The surface this nanobody covers on its target, a UrcA family protein from Pseudoalteromonas, is largely helical, with aromatic and aliphatic side chains mixed among polar and acidic ones. All structures and outcomes here are computed, and none has been checked by experiment.

Target sequence: MKKMIILIASVISIGYYLNAKASQSSFKKETEVKTFSDIYYKIETSSVSIDEIIIGATEFALTMCADRSYQEALGNTVQSCNHHFKMTKDRCASYLIKNSQRFYKDKTKVTLLTERFINCVS

Starting nanobody: EVQLVESGGGLVQAGGSLRLSCAASGFTLSGGYVGWYRQAPGKQRVVVASIDFNGRLVYPDSVKGRFTISRDNAKNTVYLQMNSLKPEDTAVYYCAKGSFESGNGFHWGQGTQVTVSS

This is the structural model for those sequences.
Amino acid sequence: MKKMIILIASVISIGYYLNAKASQSSFKKETEVKTFSDIYYKIETSSVSIDEIIIGATEFALTMCADRSYQEALGNTVQSCNHHFKMTKDRCASYLIKNSQRFYKDKTKVTLLTERFINCVS
Amino acid sequence: EVQLVESGGGLVQAGGSLRLSCAASGFTLSGGYVGWYRQAPGKQRVVVASIDFNGRLVYPDSVKGRFTISRDNAKNTVYLQMNSLKPEDTAVYYCAKGSFESGNGFHWGQGTQVTVSS
Repeated sequence: MKKMIILIASVISIGYYLNAKASQSSFKKETEVKTFSDIYYKIETSSVSIDEIIIGATEFALTMCADRSYQEALGNTVQSCNHHFKMTKDRCASYLIKNSQRFYKDKTKVTLLTERFINCVS
Repeated sequence: EVQLVESGGGLVQAGGSLRLSCAASGFTLSGGYVGWYRQAPGKQRVVVASIDFNGRLVYPDSVKGRFTISRDNAKNTVYLQMNSLKPEDTAVYYCAKGSFESGNGFHWGQGTQVTVSS
């Protein structure tokens, strides 16, 4: 009886600690956008900037460049895809920024802007 | 939580057909990139069909004319119709959806085994 009560109390205390730490973490820190999927997670609780959309879309575009079988099916190489991206990225980023708001919360609009950038650099 | 679940794999004789399904939960499959990949033992994972952001259908020559990718937005599902199957089509087939980390690739399902016997 005593040993079981102590064990249950310990588990409950660990649960409160972990829950408090999780809440504190989500309250203190915005998600840093490094990837396209980070945009998806950040928009659940916050908004994303057009610059963050471009960061995530860049990661997606370069990952597609690195998919050799996909590039070969298109008649490209990894190198030709990377080169085209390098030559177009600044113009495409500037075009997107000029024609957008600073922040978005709507997943549909974020998806459309991501697709616009990817199509521009492709 | 984003999940992709493949189904429809199995054993089939050469010349036969299979239809694979990829059901998504936690996000929509409409728009964006979706693709089917396969990996045979000891080989790299390679694309066999995709729908890119423009809606463009992409097939490598090895499956062109035999495989068809399609998307049903109402069911949030992507399909791979595989006809005229050959023993060299034997592989684990994966569905992928565009959401990328550098070096990680796509969101992937666990895969479905397709075995084509002679």

Numbering is sequential along each chain and follows no antibody scheme. Residues belong to the binder unless marked as the target's. Each mutant is compared with the working design, meaning the best so far, which is initially the starting nanobody.

Is predicted binding lost with Y33E+F100V?

Result: Yes, it declines sharply. Tyr33 in CDR1 originally rests against target Phe60, Met64 and Tyr70, and Phe100 in CDR3 against target Phe60 and Thr63. The mutant cannot be placed reliably. Trading these rings for an acid and a small branched group probably leaves hydrophobic surface poorly covered, though neither substitution is isolated.

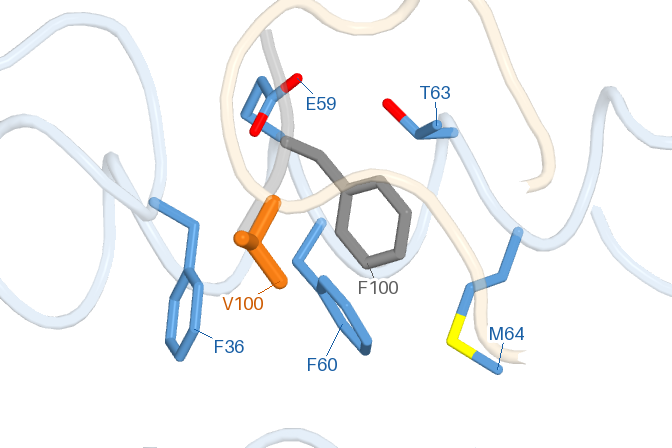
F100V near target Phe60, Thr63 and Met64, with the old side chain gray, the new one orange and target residues blue. Dashes in these pictures mark polar contacts in a single prediction; only those that persist from model to model count as bonds in the text.

Would S99Y+E101S hurt how this binder sticks to the target?

Result: Yes, it is predicted to hurt badly. In CDR3, Ser99 only grazes target Phe36 and Ser37, and Glu101 grazes that same serine. No dependable binding mode remains afterward, which such light contacts do not explain.

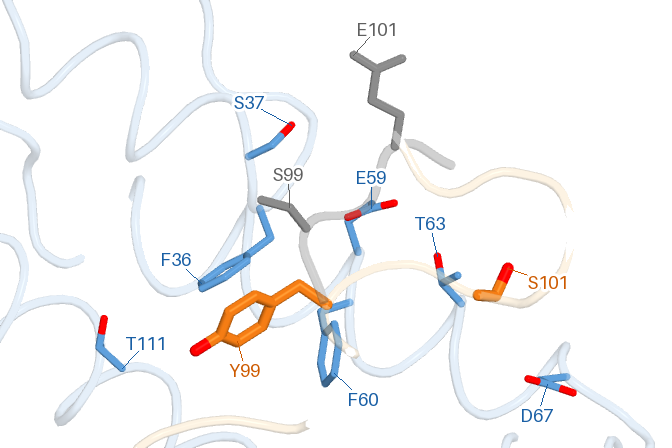
S99Y+E101S near target Phe36, Ser37 and Phe60.

Is predicted binding preserved, improved or reduced following S50K?

Result: Greatly reduced. Ser50 in CDR2 just reaches target Tyr70, while the lysine mutant has no trustworthy placement. A long, charged side chain may not fit there.

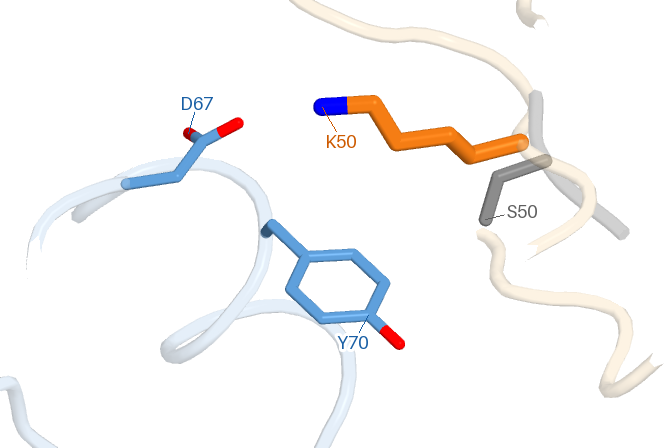
S50K beside target Asp67 and Tyr70.

True or false: Y33G+S99A+F100I strengthens predicted binding.

Result: False; it gets weaker. The rings at positions 33 and 100 that lie against target Phe60 are removed, along with the Ser99 hydroxyl, and the new arrangement is uncertain. Lost aromatic packing is a plausible cause.

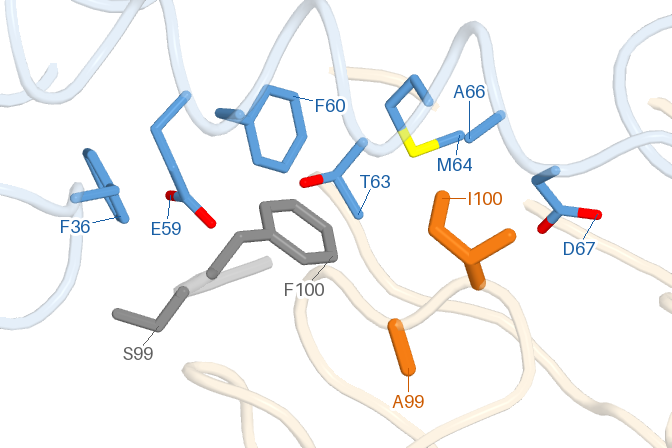
F100I+S99A, laid onto the earlier design's pose, near target Phe36, Phe60 and Thr63.

Would swapping the working design for the Y33W mutant improve predicted binding?

Result: Yes, an improvement, and Y33W is carried forward. Trp33 keeps the tyrosine's packing with target Met64 and Tyr70, gives up target Phe60 in this model, and adds a hydrogen bond to target Tyr70. The indole probably suits this spot by pairing a broad hydrophobic face with a hydrogen-bond donor.

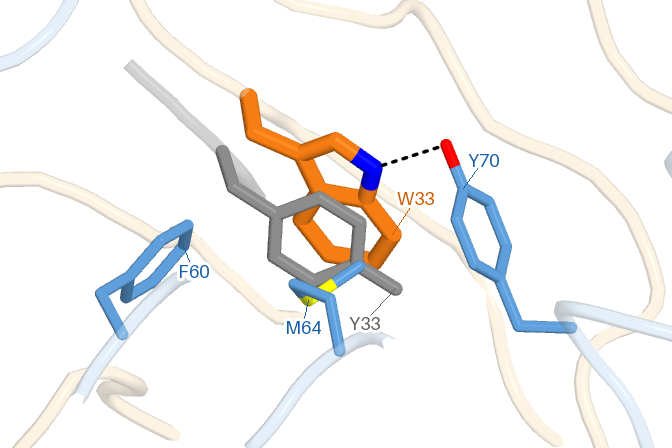
Y33W among target Phe60, Met64 and Tyr70.

Is predicted binding lost with G98P?

Result: Yes, it declines. Gly98 in CDR3 only brushes target Phe60, whereas Pro98 packs against it, so the contacts do not explain the setback. Proline may restrict a backbone shape the loop needs.

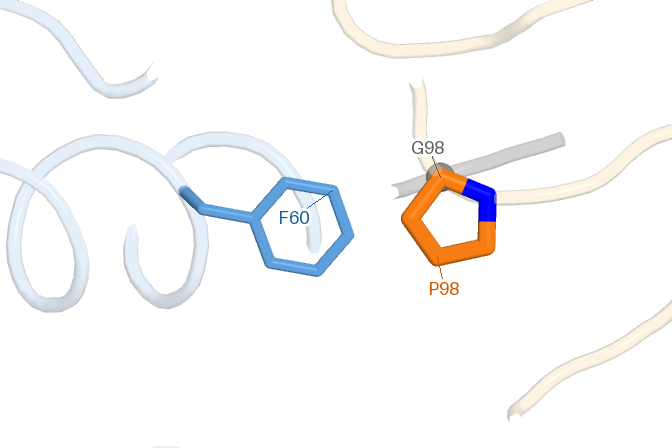
G98P next to target Phe60.

Would F53S+N54Q hurt the binder's hold on the target?

Result: Yes, the predicted harm is severe. In CDR2, Phe53 lies against target Phe60, Glu115 and Ile118, while Asn54 hydrogen-bonds to target Asn119. The mutant finds no convincing position. Serine offers little nonpolar surface and glutamine may overshoot the hydrogen bond, so either could be responsible.

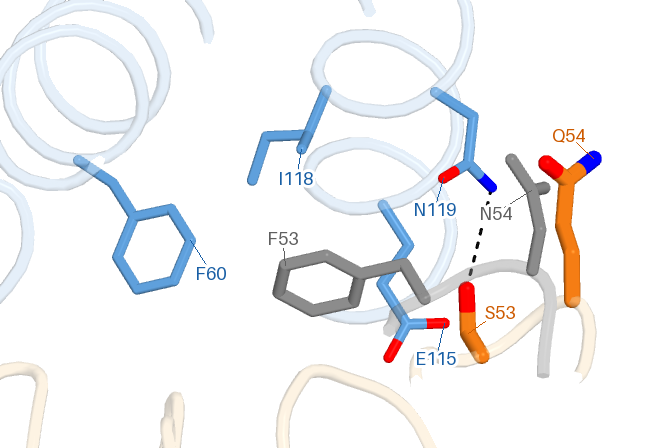
F53S+N54Q with target Phe60, Glu115, Ile118 and Asn119.

Is predicted binding preserved, improved or reduced following T28D+F53M+F100Y?

Result: Improved, and all three substitutions join the working design. Position 28 makes no lasting contact before or after. Met53 keeps target Glu115 and Ile118 but leaves target Phe60. Phe100, which by now sits against target Phe36, Ile39, Tyr40, Val110 and Thr111, becomes a tyrosine against target Phe60, Thr111, Thr114, Glu115 and Ile118. Its new hydrogen bond to target Glu115 may help, but the gain belongs to the set.

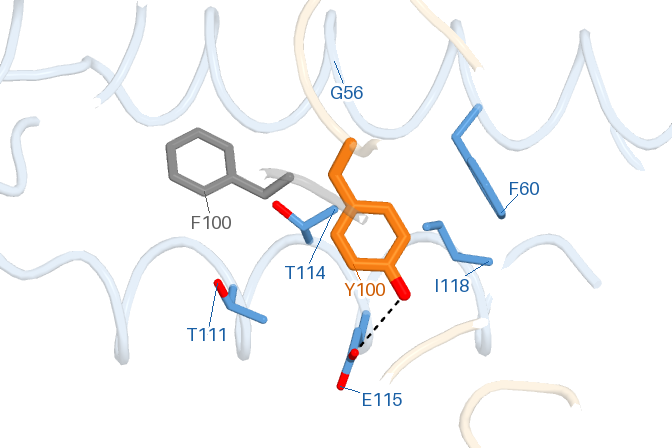
F100Y, with the old binder laid onto the new pose, near target Phe60, Thr114 and Glu115.

True or false: G31I strengthens predicted binding.

Result: False; it weakens. Gly31 in CDR1 has no stable partner, and Ile31 merely skims target Thr111. Meanwhile Tyr100 loses packing with target Thr114 and Glu115, and Phe106 with target Thr63. In this setting, the added bulk seems to disturb other contacts without finding a seat itself.

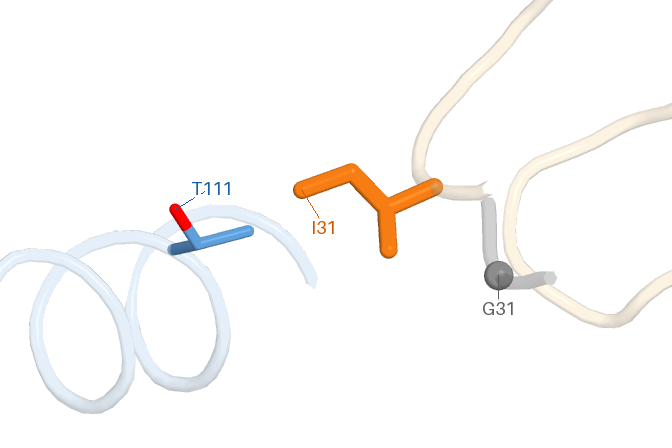
G31I beside target Thr111.

Would adopting G103L+N104G+G105S improve predicted binding?

Result: No, a setback. None of these CDR3 residues steadily engages the target beforehand. Afterward Gly104 brushes target Ser37 and Glu59, and Met53 gains target Phe60. The contacts do not account for the decline; relocating glycines may alter the loop's preferred shape.

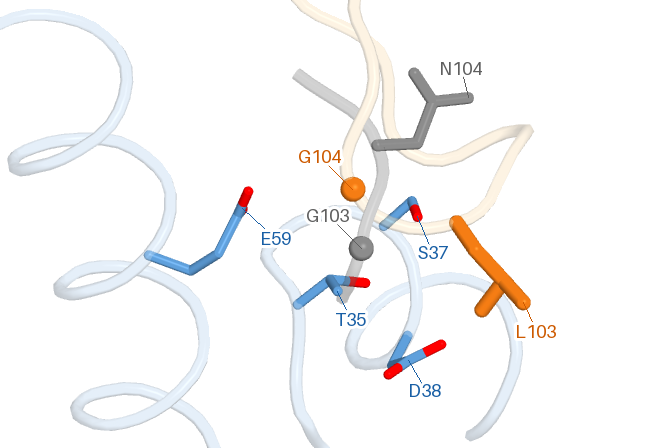
G103L+N104G, with the old binder laid onto the new pose, near target Ser37 and Glu59.

Is predicted binding lost with M53F+E101D+N104S?

Result: Yes, it declines. Phe53 adds target Phe60 to the methionine's partners, but Tyr100 stops packing against target Glu115. Positions 101 and 104 still lack lasting contacts. The two rings may compete for neighboring space, although the other substitutions could also matter.

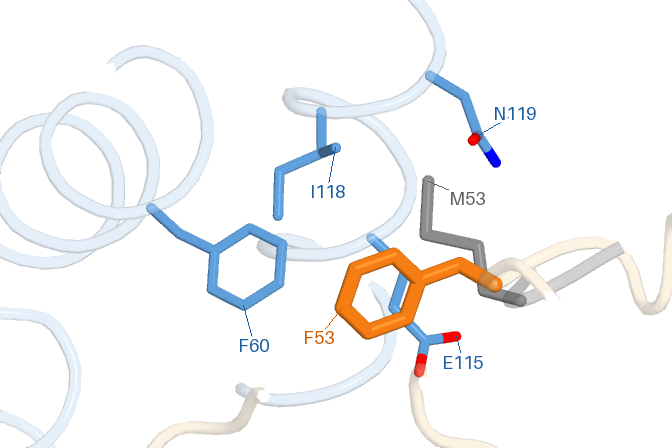
M53F near target Phe60, Glu115 and Ile118.

Would L29S+G31I hurt how this binder sticks to the target?

Result: No, it is predicted to help, and both substitutions are kept. Neither position holds the target beforehand. Now the binder shifts, setting Ser29 against target Tyr40 and Ile31 against target Phe36, Phe60, Thr114 and Glu115. The Gly32 backbone gains a hydrogen bond to target Glu115, while Tyr100 loses packing there and Phe106 loses target Thr63. Since G31I alone is unfavorable, the smaller residue at 29 apparently lets the isoleucine reach a hydrophobic seat.

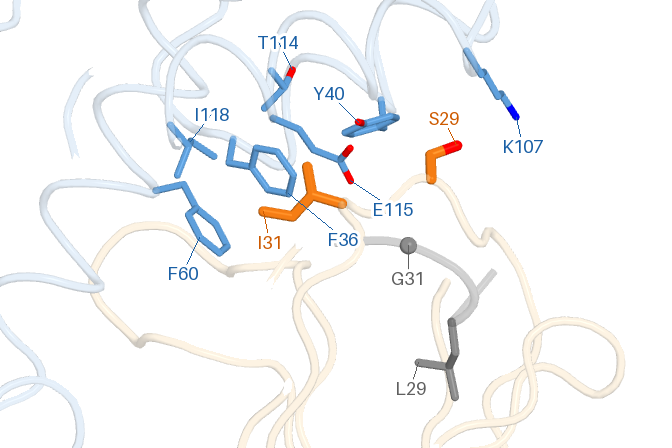
L29S+G31I, with the old binder laid onto the new pose, near target Phe36, Tyr40, Phe60 and Glu115.

Is predicted binding preserved, improved or reduced following I31L?

Result: Preserved, and the working design retains Ile31. Leucine likewise meets target Phe36, Phe60, Thr114 and Glu115, suggesting that aliphatic bulk matters more here than the branching pattern.

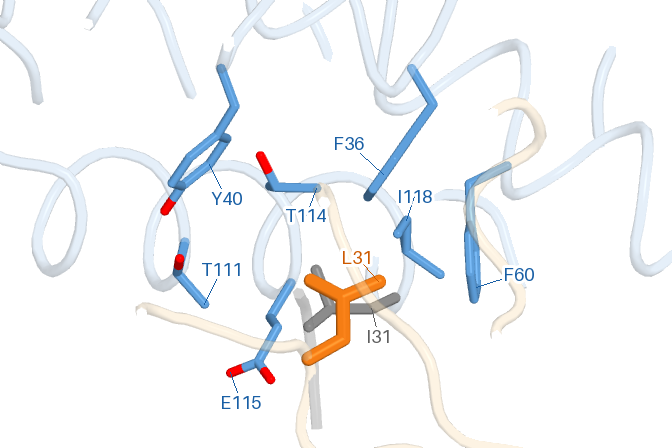
I31L among target Phe36, Phe60, Thr114 and Glu115.

True or false: V58T strengthens predicted binding.

Result: False; it is essentially unchanged, so Val58 stays in CDR2. Both side chains sit against target Ala73 and Leu74, probably because their shapes are alike. New packing elsewhere (Ser29 with target Lys107, Tyr100 with target Ile39, Phe106 with target Thr63) brings no clear benefit.

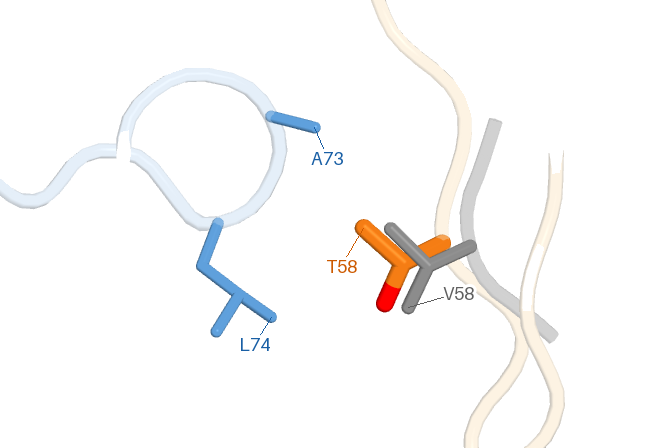
V58T beside target Ala73 and Leu74.

Would swapping the working design for the G32N+F106E mutant improve predicted binding?

Result: No, a major setback. Beforehand, the Gly32 backbone bonds to target Glu115 and Phe106 leans on target Met64; afterward the complex cannot be modelled with confidence. Asparagine may crowd that close backbone approach, and glutamate is a poor partner for methionine, but their effects are not separated.

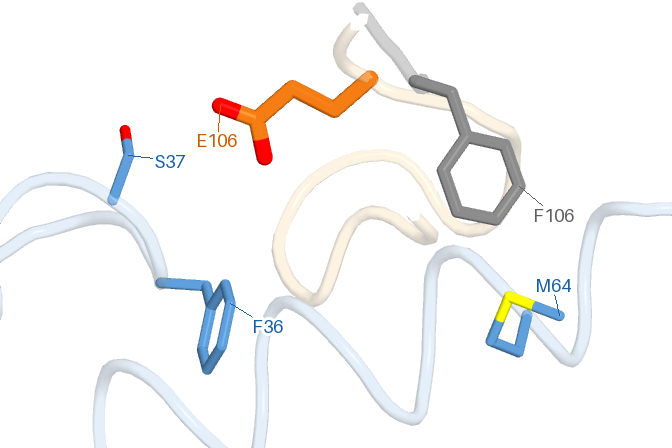
F106E, laid onto the earlier design's pose, near target Phe36, Ser37 and Met64.

Is predicted binding lost with I31L+Y100R+F106W?

Result: Yes, it declines. Leu31 keeps the isoleucine's contacts. Tyr100 packs against target Phe60 and Thr63 and makes a backbone hydrogen bond to target Ser37, whereas Arg100 only grazes that serine. Trp106 keeps target Met64 and adds target Phe60 and Thr63. Because I31L alone is neutral, losing the tyrosine is a likely cause, though tryptophan may contribute.

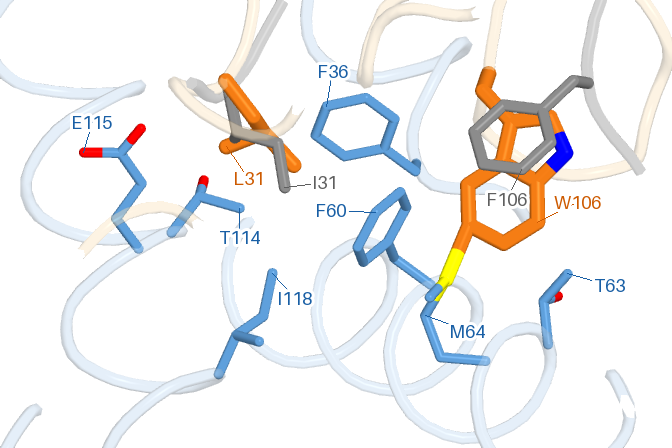
I31L+F106W near target Phe36, Phe60, Thr63 and Met64.

The best design overall carries T28D+L29S+G31I+Y33W+F53M+F100Y. Its interface is modelled with confidence, and it is predicted to bind far better than the starting nanobody.

Final sequence: EVQLVESGGGLVQAGGSLRLSCAASGFDSSIGWVGWYRQAPGKQRVVVASIDMNGRLVYPDSVKGRFTISRDNAKNTVYLQMNSLKPEDTAVYYCAKGSYESGNGFHWGQGTQVTVSS

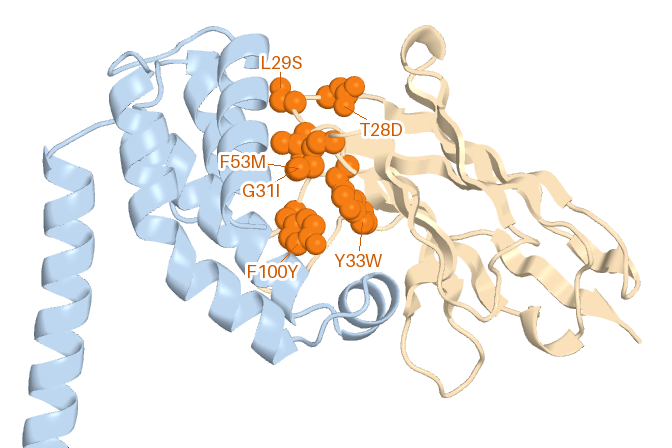
The final complex, with the target pale blue, the binder pale orange and side chains that differ from the start as orange spheres.

The predictions favor hydrophobic cover over target Phe36, Phe60, Met64 and Tyr70. That means tryptophan at binder position 33, which meets target Phe60 as well in the final complex, and isoleucine or leucine at 31 alongside Ser29. Aromatic Tyr100 and Phe106 and nonpolar Met53 complete the packing, although these positions are only varied in combinations.

Polar anchors accompany this cover: the Gly32 backbone to target Glu115, Asn54 to target Asn119, framework Tyr37 to target Asp67, and the Val47 backbone to target Ser69. Position 58 accepts either valine or threonine.

The predictions disfavor lysine at 50, proline at 98, and combinations that put small or charged side chains at 33, 53, 100 or 106. They also argue for caution with the lightly engaged CDR3 residues, where substitutions can lower predicted binding even while adding contacts.